The target is a BolA family transcriptional regulator, with the sequence: MPVSSADIEAALREALAPQTLEVRDDSHLHAGHAGAREGRHFHVLVVSDRFNQLSRLKRHRLVYDALYLLIPRGIHALAIDARAPGD

The starting binder is a nanobody of 123 residues: EVQLLESGGGEVQPGGSLRLSCAASGFTVSDYLMSWYRQAPGKQREWVSVIVPDGATAYAESVKGRFTISRDNAKNTLYLQMSSLRAEDTAVYYCVRKTHKITGNEIRVSDYWGQGTLVTVKP

Predicted complex (target, then binder):
């Protein structure tokens, strides 16, 4: 079963309880051949209290950990905009 | 140097069992997301199973209940126990280490792939 934006949304909502969550499938922007092995590319905007006082690296780690069961299903890249509410 | 060496493939009758092994070197298996993938002739590679560092596992629906992923940390080896094999399980099976790198605002997933081991389930 290929990974979808909806799968990613569900995992991030469960793990991070975000105030704002947007997941966009950007795979078409990276296709040299339609459906080729360039992988699945997603852009994620996530606003969550879980990011308060965390560095960008630690915020990205939380996002990666939330998606750990989905990564093997075809995620090749995540462009991440991770914000705390007061950012 | 990261190396993954699969073994244990072969021919089997329907309903039979096989255990695949993946001997890893250059890293510790229990520190990474480790996966099995397979590719049947003429088809795209498909994910089969994963084990994560804390020991949690997941399986593709097509193999759930029949396949078991495990690891032996002392031997630094990943396993796939396959049972109740069917013709559609015929494929080259690959051991894969999922690796990620954080650069700027992006996480990119990079994989190390073994050479594969052939499993043939006779019709």
């Amino acid at each position: 079963m290929p990974v979808s934006s909806a799968d990613i949304e569900a995992a991030l909502r469960e793990a991070l309880a975000p105030q704002t969550l947007e997941v966009r499938d950007d795979s078409h922007l990276h296709a040299g051949h339609a459906g080729a092995r360039e992988g699945r590319h997603f852009h994620v905007l996530v606003v969550s209290d879980r990011f308060n006082q965390l560095s960008r690296l630690k915020r990205h780690r939380l996002v990666y950990d939330a998606l750990y069961l989905l990564i093997p299903r075809g995620i090749h890249a995540l462009a991440i905009d991770a914000r705390a509410p007061g950012d | 140097e990261v190396q993954l060496l699969e073994s244990g493939g072969g021919e089997v009758q329907p309903g039979g069992s096989l255990r695949l092994s993946c001997a890893a070197s250059g890293f510790t298996v229990s520190d990474y997301l480790m996966s099995w993938y397979r590719q049947a002739p003429g088809k795209q590679r498909e994910w089969v199973s994963v084990i994560v560092p804390d020991g949690a596992t997941a399986y593709a629906e097509s193999v759930k209940g029949r396949f078991t992923i495990s690891r032996d940390n002392a031997k630094n080896t990943l396993y796939l126990q396959m049972s109740s094999l069917r013709a559609e399980d015929t494929a080259v099976y690959y051991c894969v280490r999922k690796t990620h790198k954080i650069t700027g605002n992006e996480i990119r997933v990079s994989d190390y792939w073994g050479q594969g081991t052939l499993v043939t389930v006779k019709p």

Residues are numbered sequentially along each chain, with no antibody numbering scheme. All structures and outcomes here are computed predictions, and none has been tested by experiment.

The site has a helical part, which includes target R56, L57, H60, Y64, Y68, L69, I71, P72 and R73, and continues through a loop at I75 and H76 into a strand from A77 to I80. In the starting model, the binder's CDR1, CDR2 and framework residues Y37 and W47 gather around target Y68 to R73. CDR3 lies over the helical part and also runs beside the strand, where binder N105, I107 and V109 form backbone hydrogen bonds with target I80, L78 and H76, respectively.

Each step mutates the binder and is compared with the baseline, the best design up to that point.

Step 1. Could H100F weaken the interaction with the target?

Prediction: Yes, it likely weakens it. In CDR3, H100 rests against target Y64, whereas the phenylalanine cannot be placed with confidence. The mutation keeps a ring but removes its polar nitrogens, which may matter, although there is no reliable structure to show why. The starting design remains the baseline.

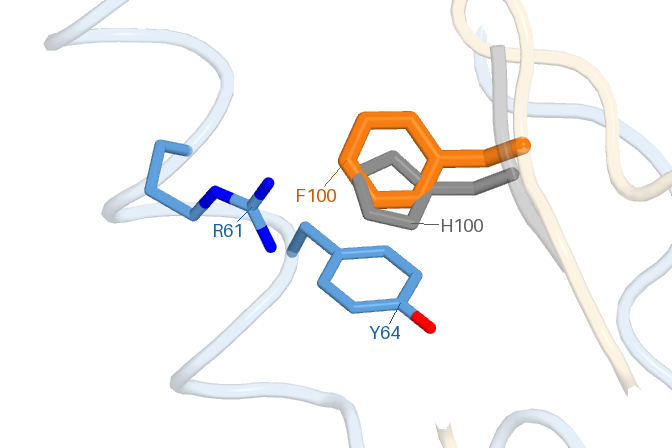
Binder mutation H100F beside target R61 and Y64, with the old side chain in gray, the new one in orange and target residues in blue. Throughout, dashed lines are the polar contacts of just the one model drawn; the discussion ignores those that don't recur across predictions.

Step 2. Gain, loss or no change from G104Y?

Prediction: Loss. The backbone of G104, in CDR3, hydrogen-bonds to target R56, and with tyrosine the model settles on no dependable arrangement. Glycine allows backbone shapes that other residues find costly, so the loop may need that freedom here. G104 stays.

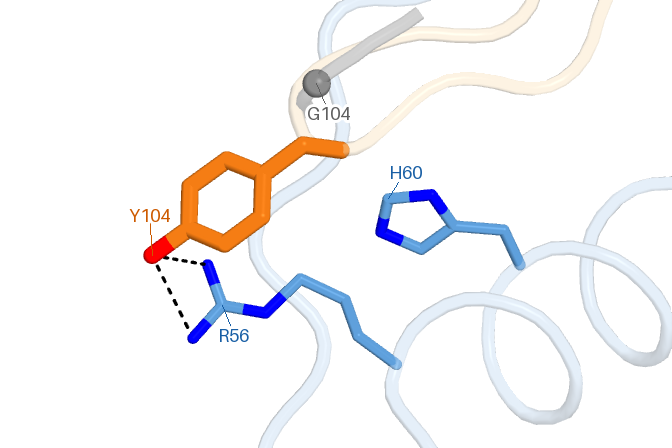
Binder mutation G104Y, with target R56 and H60.

Step 3. What would you expect K98I to do to the strength of binding, if anything?

Prediction: Probably strengthen it, by a large margin. K98 in CDR3 lies against target I71 and P72, while isoleucine touches only the proline. The benefit therefore seems to come from the kind of side chain: a lysine charge is costly to shelter on a nonpolar patch, and isoleucine has no such cost. K98I enters the baseline.

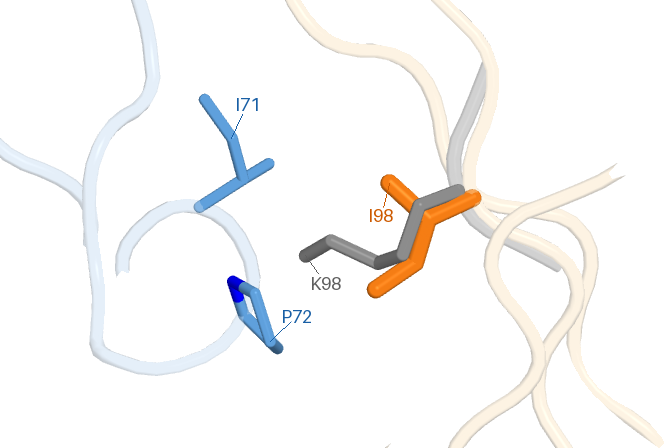
Binder mutation K98I, with target I71 and P72.

Step 4. Weaker or stronger: the binder with H100L?

Prediction: Weaker. Leucine keeps the histidine's contact with target Y64 and also reaches target I71. Further along CDR3, however, binder I102 loses target L57 and binder I107 loses target H60, so the extra local packing may come at the expense of the loop's fit. Both nonpolar replacements fare worse than H100, which is retained.

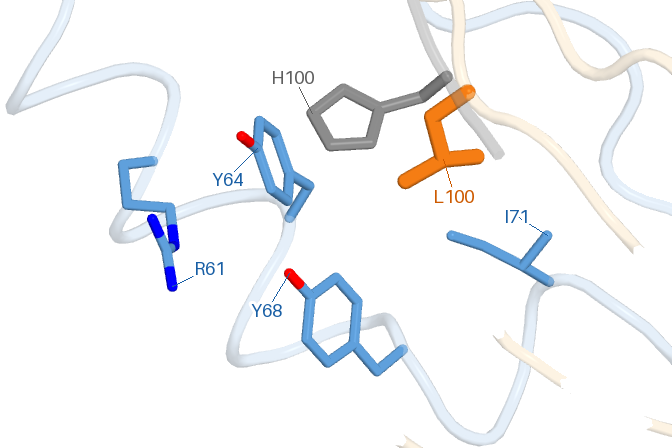
Binder mutation H100L, with target R61, Y64, Y68 and I71.

Step 5. Could T57I/R108K weaken the interaction with the target?

Prediction: Unlikely; it should stay similar. Binder position 57, in CDR2, only grazes target L69 as either residue. In CDR3, R108 hydrogen-bonds to target H76 and lies against A77, while lysine just brushes both. Those arginine contacts appear dispensable, though the two mutations could be offsetting each other. Neither is kept.

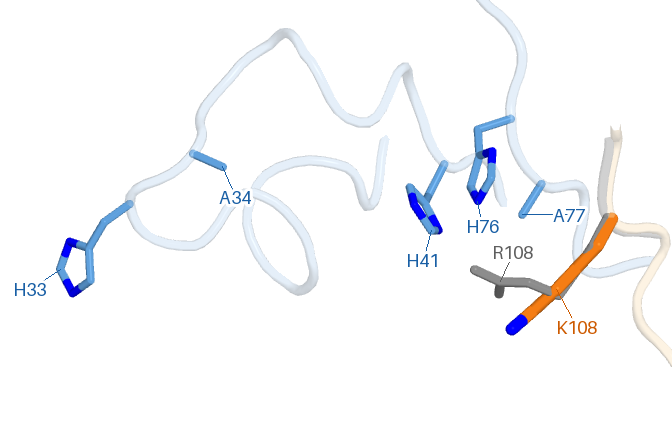
Binder mutation R108K, with target H33, A34, H41, H76 and A77.

Step 6. Gain, loss or no change from A56F?

Prediction: Loss. Binder A56, in CDR2, sits at the fringe of target L69. Phenylalanine finds no lasting partner on the target, and binder E106 loses its contact with target A77. A large nonpolar ring presumably offers little without a surface to cover. The baseline is unchanged.

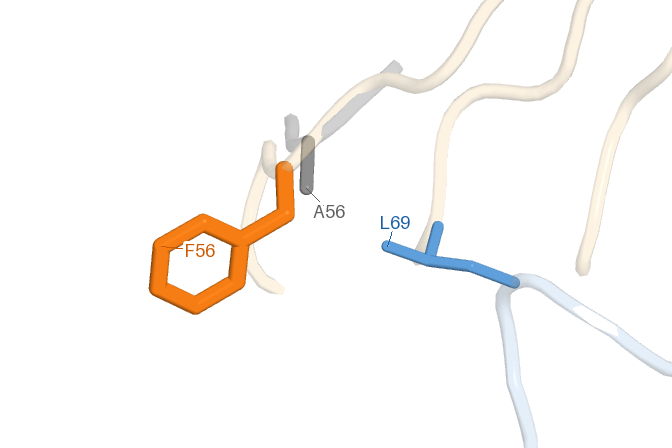
Binder mutation A56F, with target L69.

Step 7. What effect, if any, would you expect P53M to have on binding?

Prediction: It probably weakens it. P53 in CDR2 sits against the ring of target Y68. Methionine gives this up for a glancing touch on target R61, and binder L33 loses target Y68 as well. Proline both packs well on aromatic rings and stiffens a loop, and either role could matter. P53 stays.

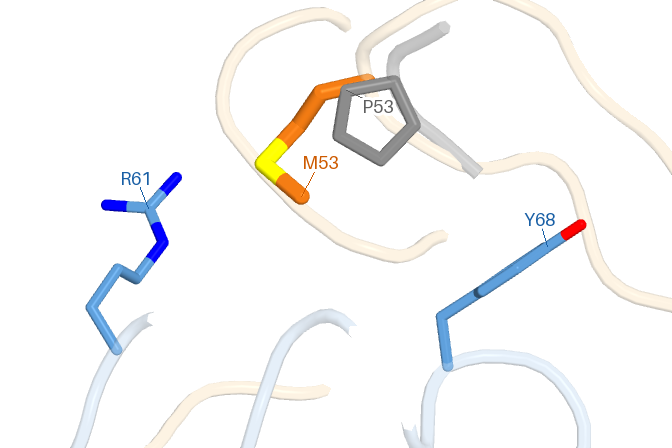
Binder mutation P53M, with target R61 and Y68.

Step 8. Weaker or stronger: the binder with L33F/V52T?

Prediction: Much weaker. L33 in CDR1 contacts target Y68 and I71, whereas phenylalanine contacts target Y64 and Y68. In CDR2, threonine meets target Y68 as V52 does, but with a hydroxyl in place of a methyl group. Binder E106 also comes off target A77. Poorer cover of target I71 is a plausible cause, but the effects of the two mutations cannot be separated. Both are dropped.

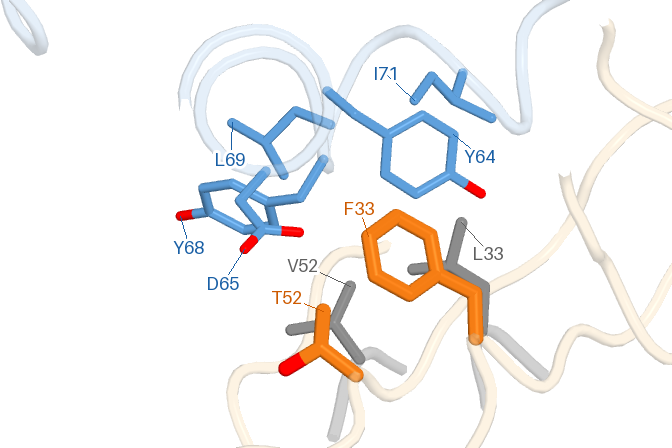
Binder mutations L33F/V52T, with target Y64, D65, Y68, L69 and I71.

Step 9. Could I102L weaken the interaction with the target?

Prediction: Unlikely; it should stay about the same. This CDR3 side chain shifts its packing from target L57 to H60. Binder N105 also picks up target H60, and binder E106 picks up target A79. The two isomers seem to offer equivalent fits, and the added contacts bring no clear benefit. The baseline keeps I102.

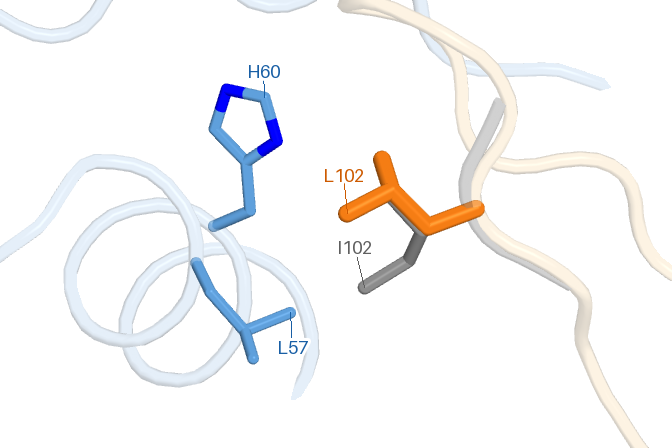
Binder mutation I102L, with target L57 and H60.

Step 10. Gain, loss or no change from S35I?

Prediction: Loss. S35 in CDR1 hardly reaches target P72, and isoleucine does pack against it. But binder I98 then loses that same proline, and binder E106 loses target A77. The larger residue may be competing with a neighbor for the same space. S35 stays.

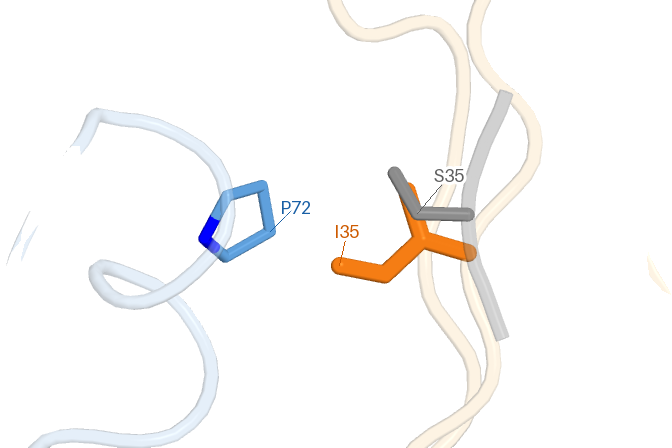
Binder mutation S35I, with target P72.

Step 11. What would you expect P53L to do to binding, if anything?

Prediction: Probably weaken it, and greatly. Like methionine, leucine leaves target Y68 and only skims target R61. Binder L33 gains target Y64, but the hydrogen bond from binder G104 to target R56 disappears, as does the contact of binder E106 with target A77. Two nonpolar replacements now suggest that proline's shape matters more than greasiness here. The baseline stands.

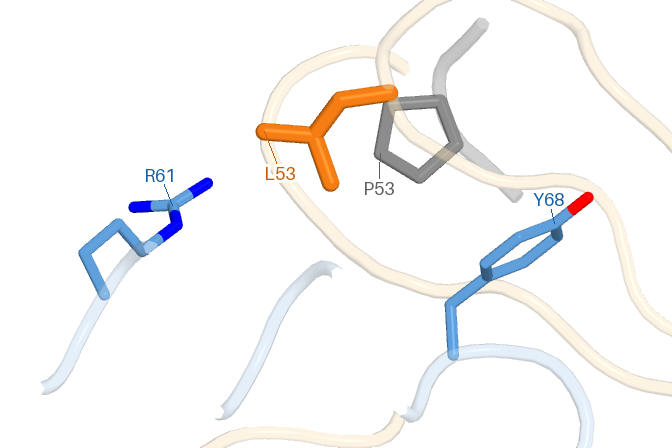
Binder mutation P53L, with target R61 and Y68.

Step 12. Weaker or stronger: the binder with S35L?

Prediction: Far weaker. Leucine presses on target P72, which serine scarcely meets, and binder V109 adds a backbone hydrogen bond to target H76. Yet binder I98 again loses target P72, and framework W47 loses target R73. As with isoleucine, crowding around the proline is the likely problem, and the mutation is not kept.

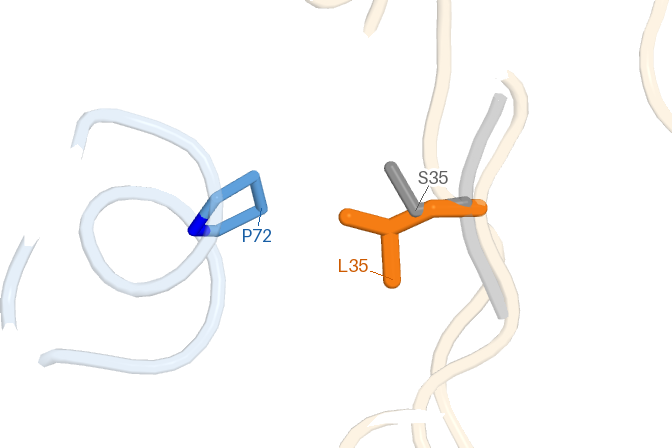
Binder mutation S35L, with target P72.

Step 13. Could V52G weaken the interaction with the target?

Prediction: Unlikely; it should strengthen it. Binder V52 leans on target Y68, and glycine gives up nearly all of that contact. Elsewhere, binder L33 gains target P72, binder H100 forms a hydrogen bond to target Y64, and binder V109 adds a backbone hydrogen bond to target H76. Removing the side chain may let the binder settle more favorably against the helix. V52G joins K98I in the baseline.

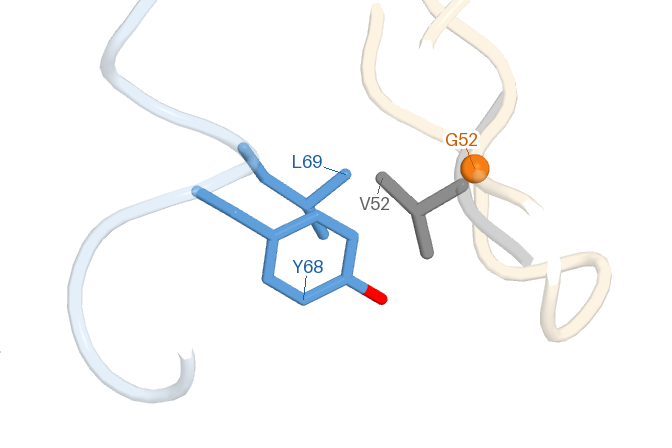
Binder mutation V52G, with target Y68 and L69.

Step 14. Gain, loss or no change from I98F/V109I?

Prediction: Gain. Binder I98 touches target P72, while phenylalanine spans both I71 and P72. At binder position 109, isoleucine keeps the valine's packing on target I71 and H76 and extends it to I75. Its backbone pairing with target H76 survives, though the extra hydrogen bond from step 13 does not. Binder S35 now rests on target P72 too. Fuller cover of this nonpolar patch probably explains the gain, which cannot be assigned to either mutation alone. Both are carried forward.

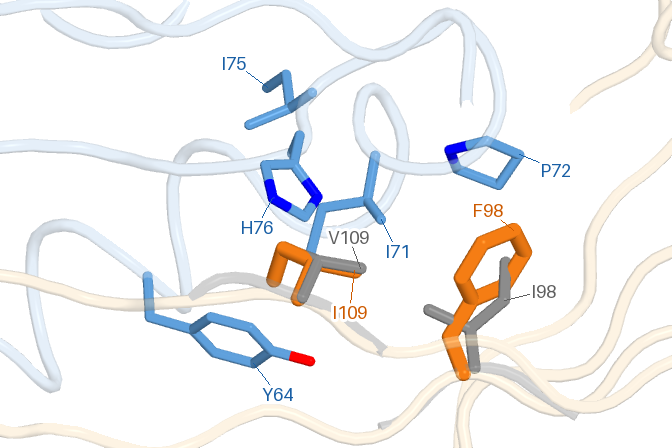
Binder mutations I98F/V109I, with target Y64, I71, P72, I75 and H76.

Step 15. How would you expect I102R to change the strength of binding, if at all?

Prediction: It probably strengthens it. In the current baseline, I102 contacts target L57 and H60. Arginine keeps both contacts and adds a hydrogen bond to that histidine, as a long chain with a polar tip can. This apparently outweighs having the positive charge of target R56 close by and losing the contact between binder I107 and target H60. I102R enters the baseline.

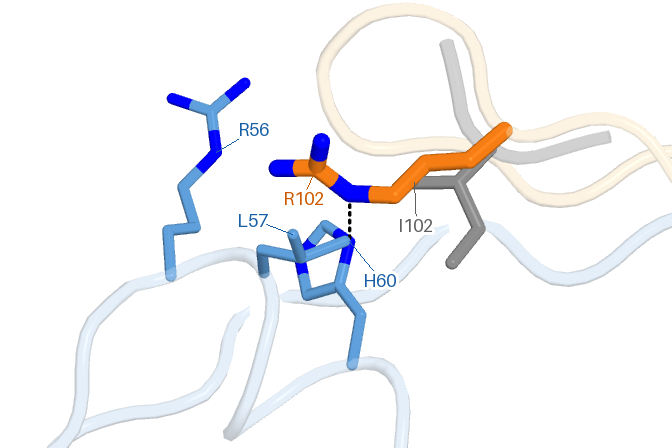
Binder mutation I102R, with target R56, L57 and H60.

Step 16. Weaker or stronger: the binder with E106L?

Prediction: Neither. E106 in CDR3 lies against target A77, and leucine lies against target A79 instead. Trading one small alanine contact for another along the strand seems to be an even exchange. E106 stays.

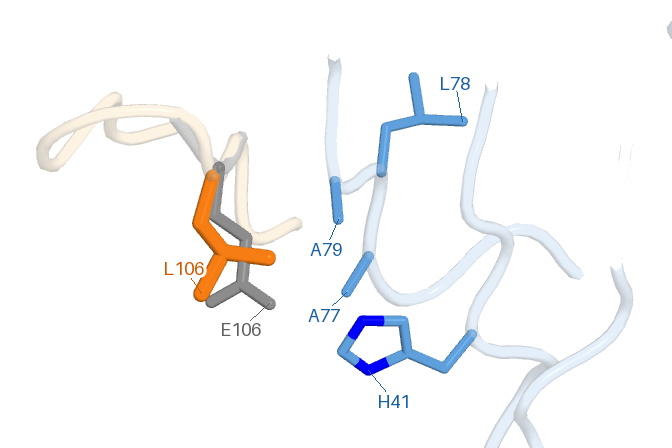
Binder mutation E106L, with target H41, A77, L78 and A79.

The best design overall carries V52G/K98F/I102R/V109I relative to the start. It is predicted to bind far better than the starting design, and its interface is modelled with confidence.

Its sequence is: EVQLLESGGGEVQPGGSLRLSCAASGFTVSDYLMSWYRQAPGKQREWVSVIGPDGATAYAESVKGRFTISRDNAKNTLYLQMSSLRAEDTAVYYCVRFTHKRTGNEIRISDYWGQGTLVTVKP

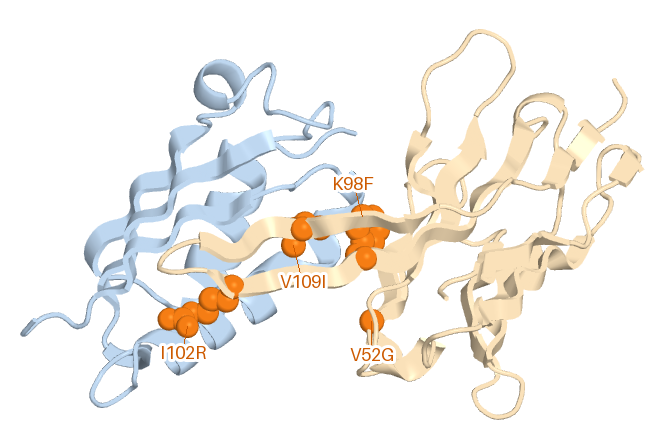
The whole final complex, with the target in pale blue, the binder in pale orange and the side chains that differ from the start as orange spheres.

The predictions favor, above all, a binder that covers target I71 and P72 with uncharged, mostly nonpolar side chains. Binder position 98 does much better as isoleucine than as lysine, and better again as phenylalanine when paired with I109. Binder L33, Y37, W47 and V50 complete the enclosure around the proline. Alongside it, binder N105, I107 and I109 hold the backbone pairing with the target strand and the loop leading into it.

Toward target H60 and Y64, the models prefer side chains that can both pack and hydrogen-bond, namely arginine at binder position 102 and histidine at 100. Elsewhere in the binder they favor small or shape-setting residues: serine at 35, glycine at 52 and 104, and proline at 53. The mutations tried at binder positions 57, 106 and 108 make little predicted difference.

The binder features to avoid, by these predictions, are lysine at 98, a nonpolar replacement for H100, the L33F/V52T pair, and bulky side chains at 35, 53, 56 or 104. A new contact is best judged together with what happens to its neighbors, especially around target P72.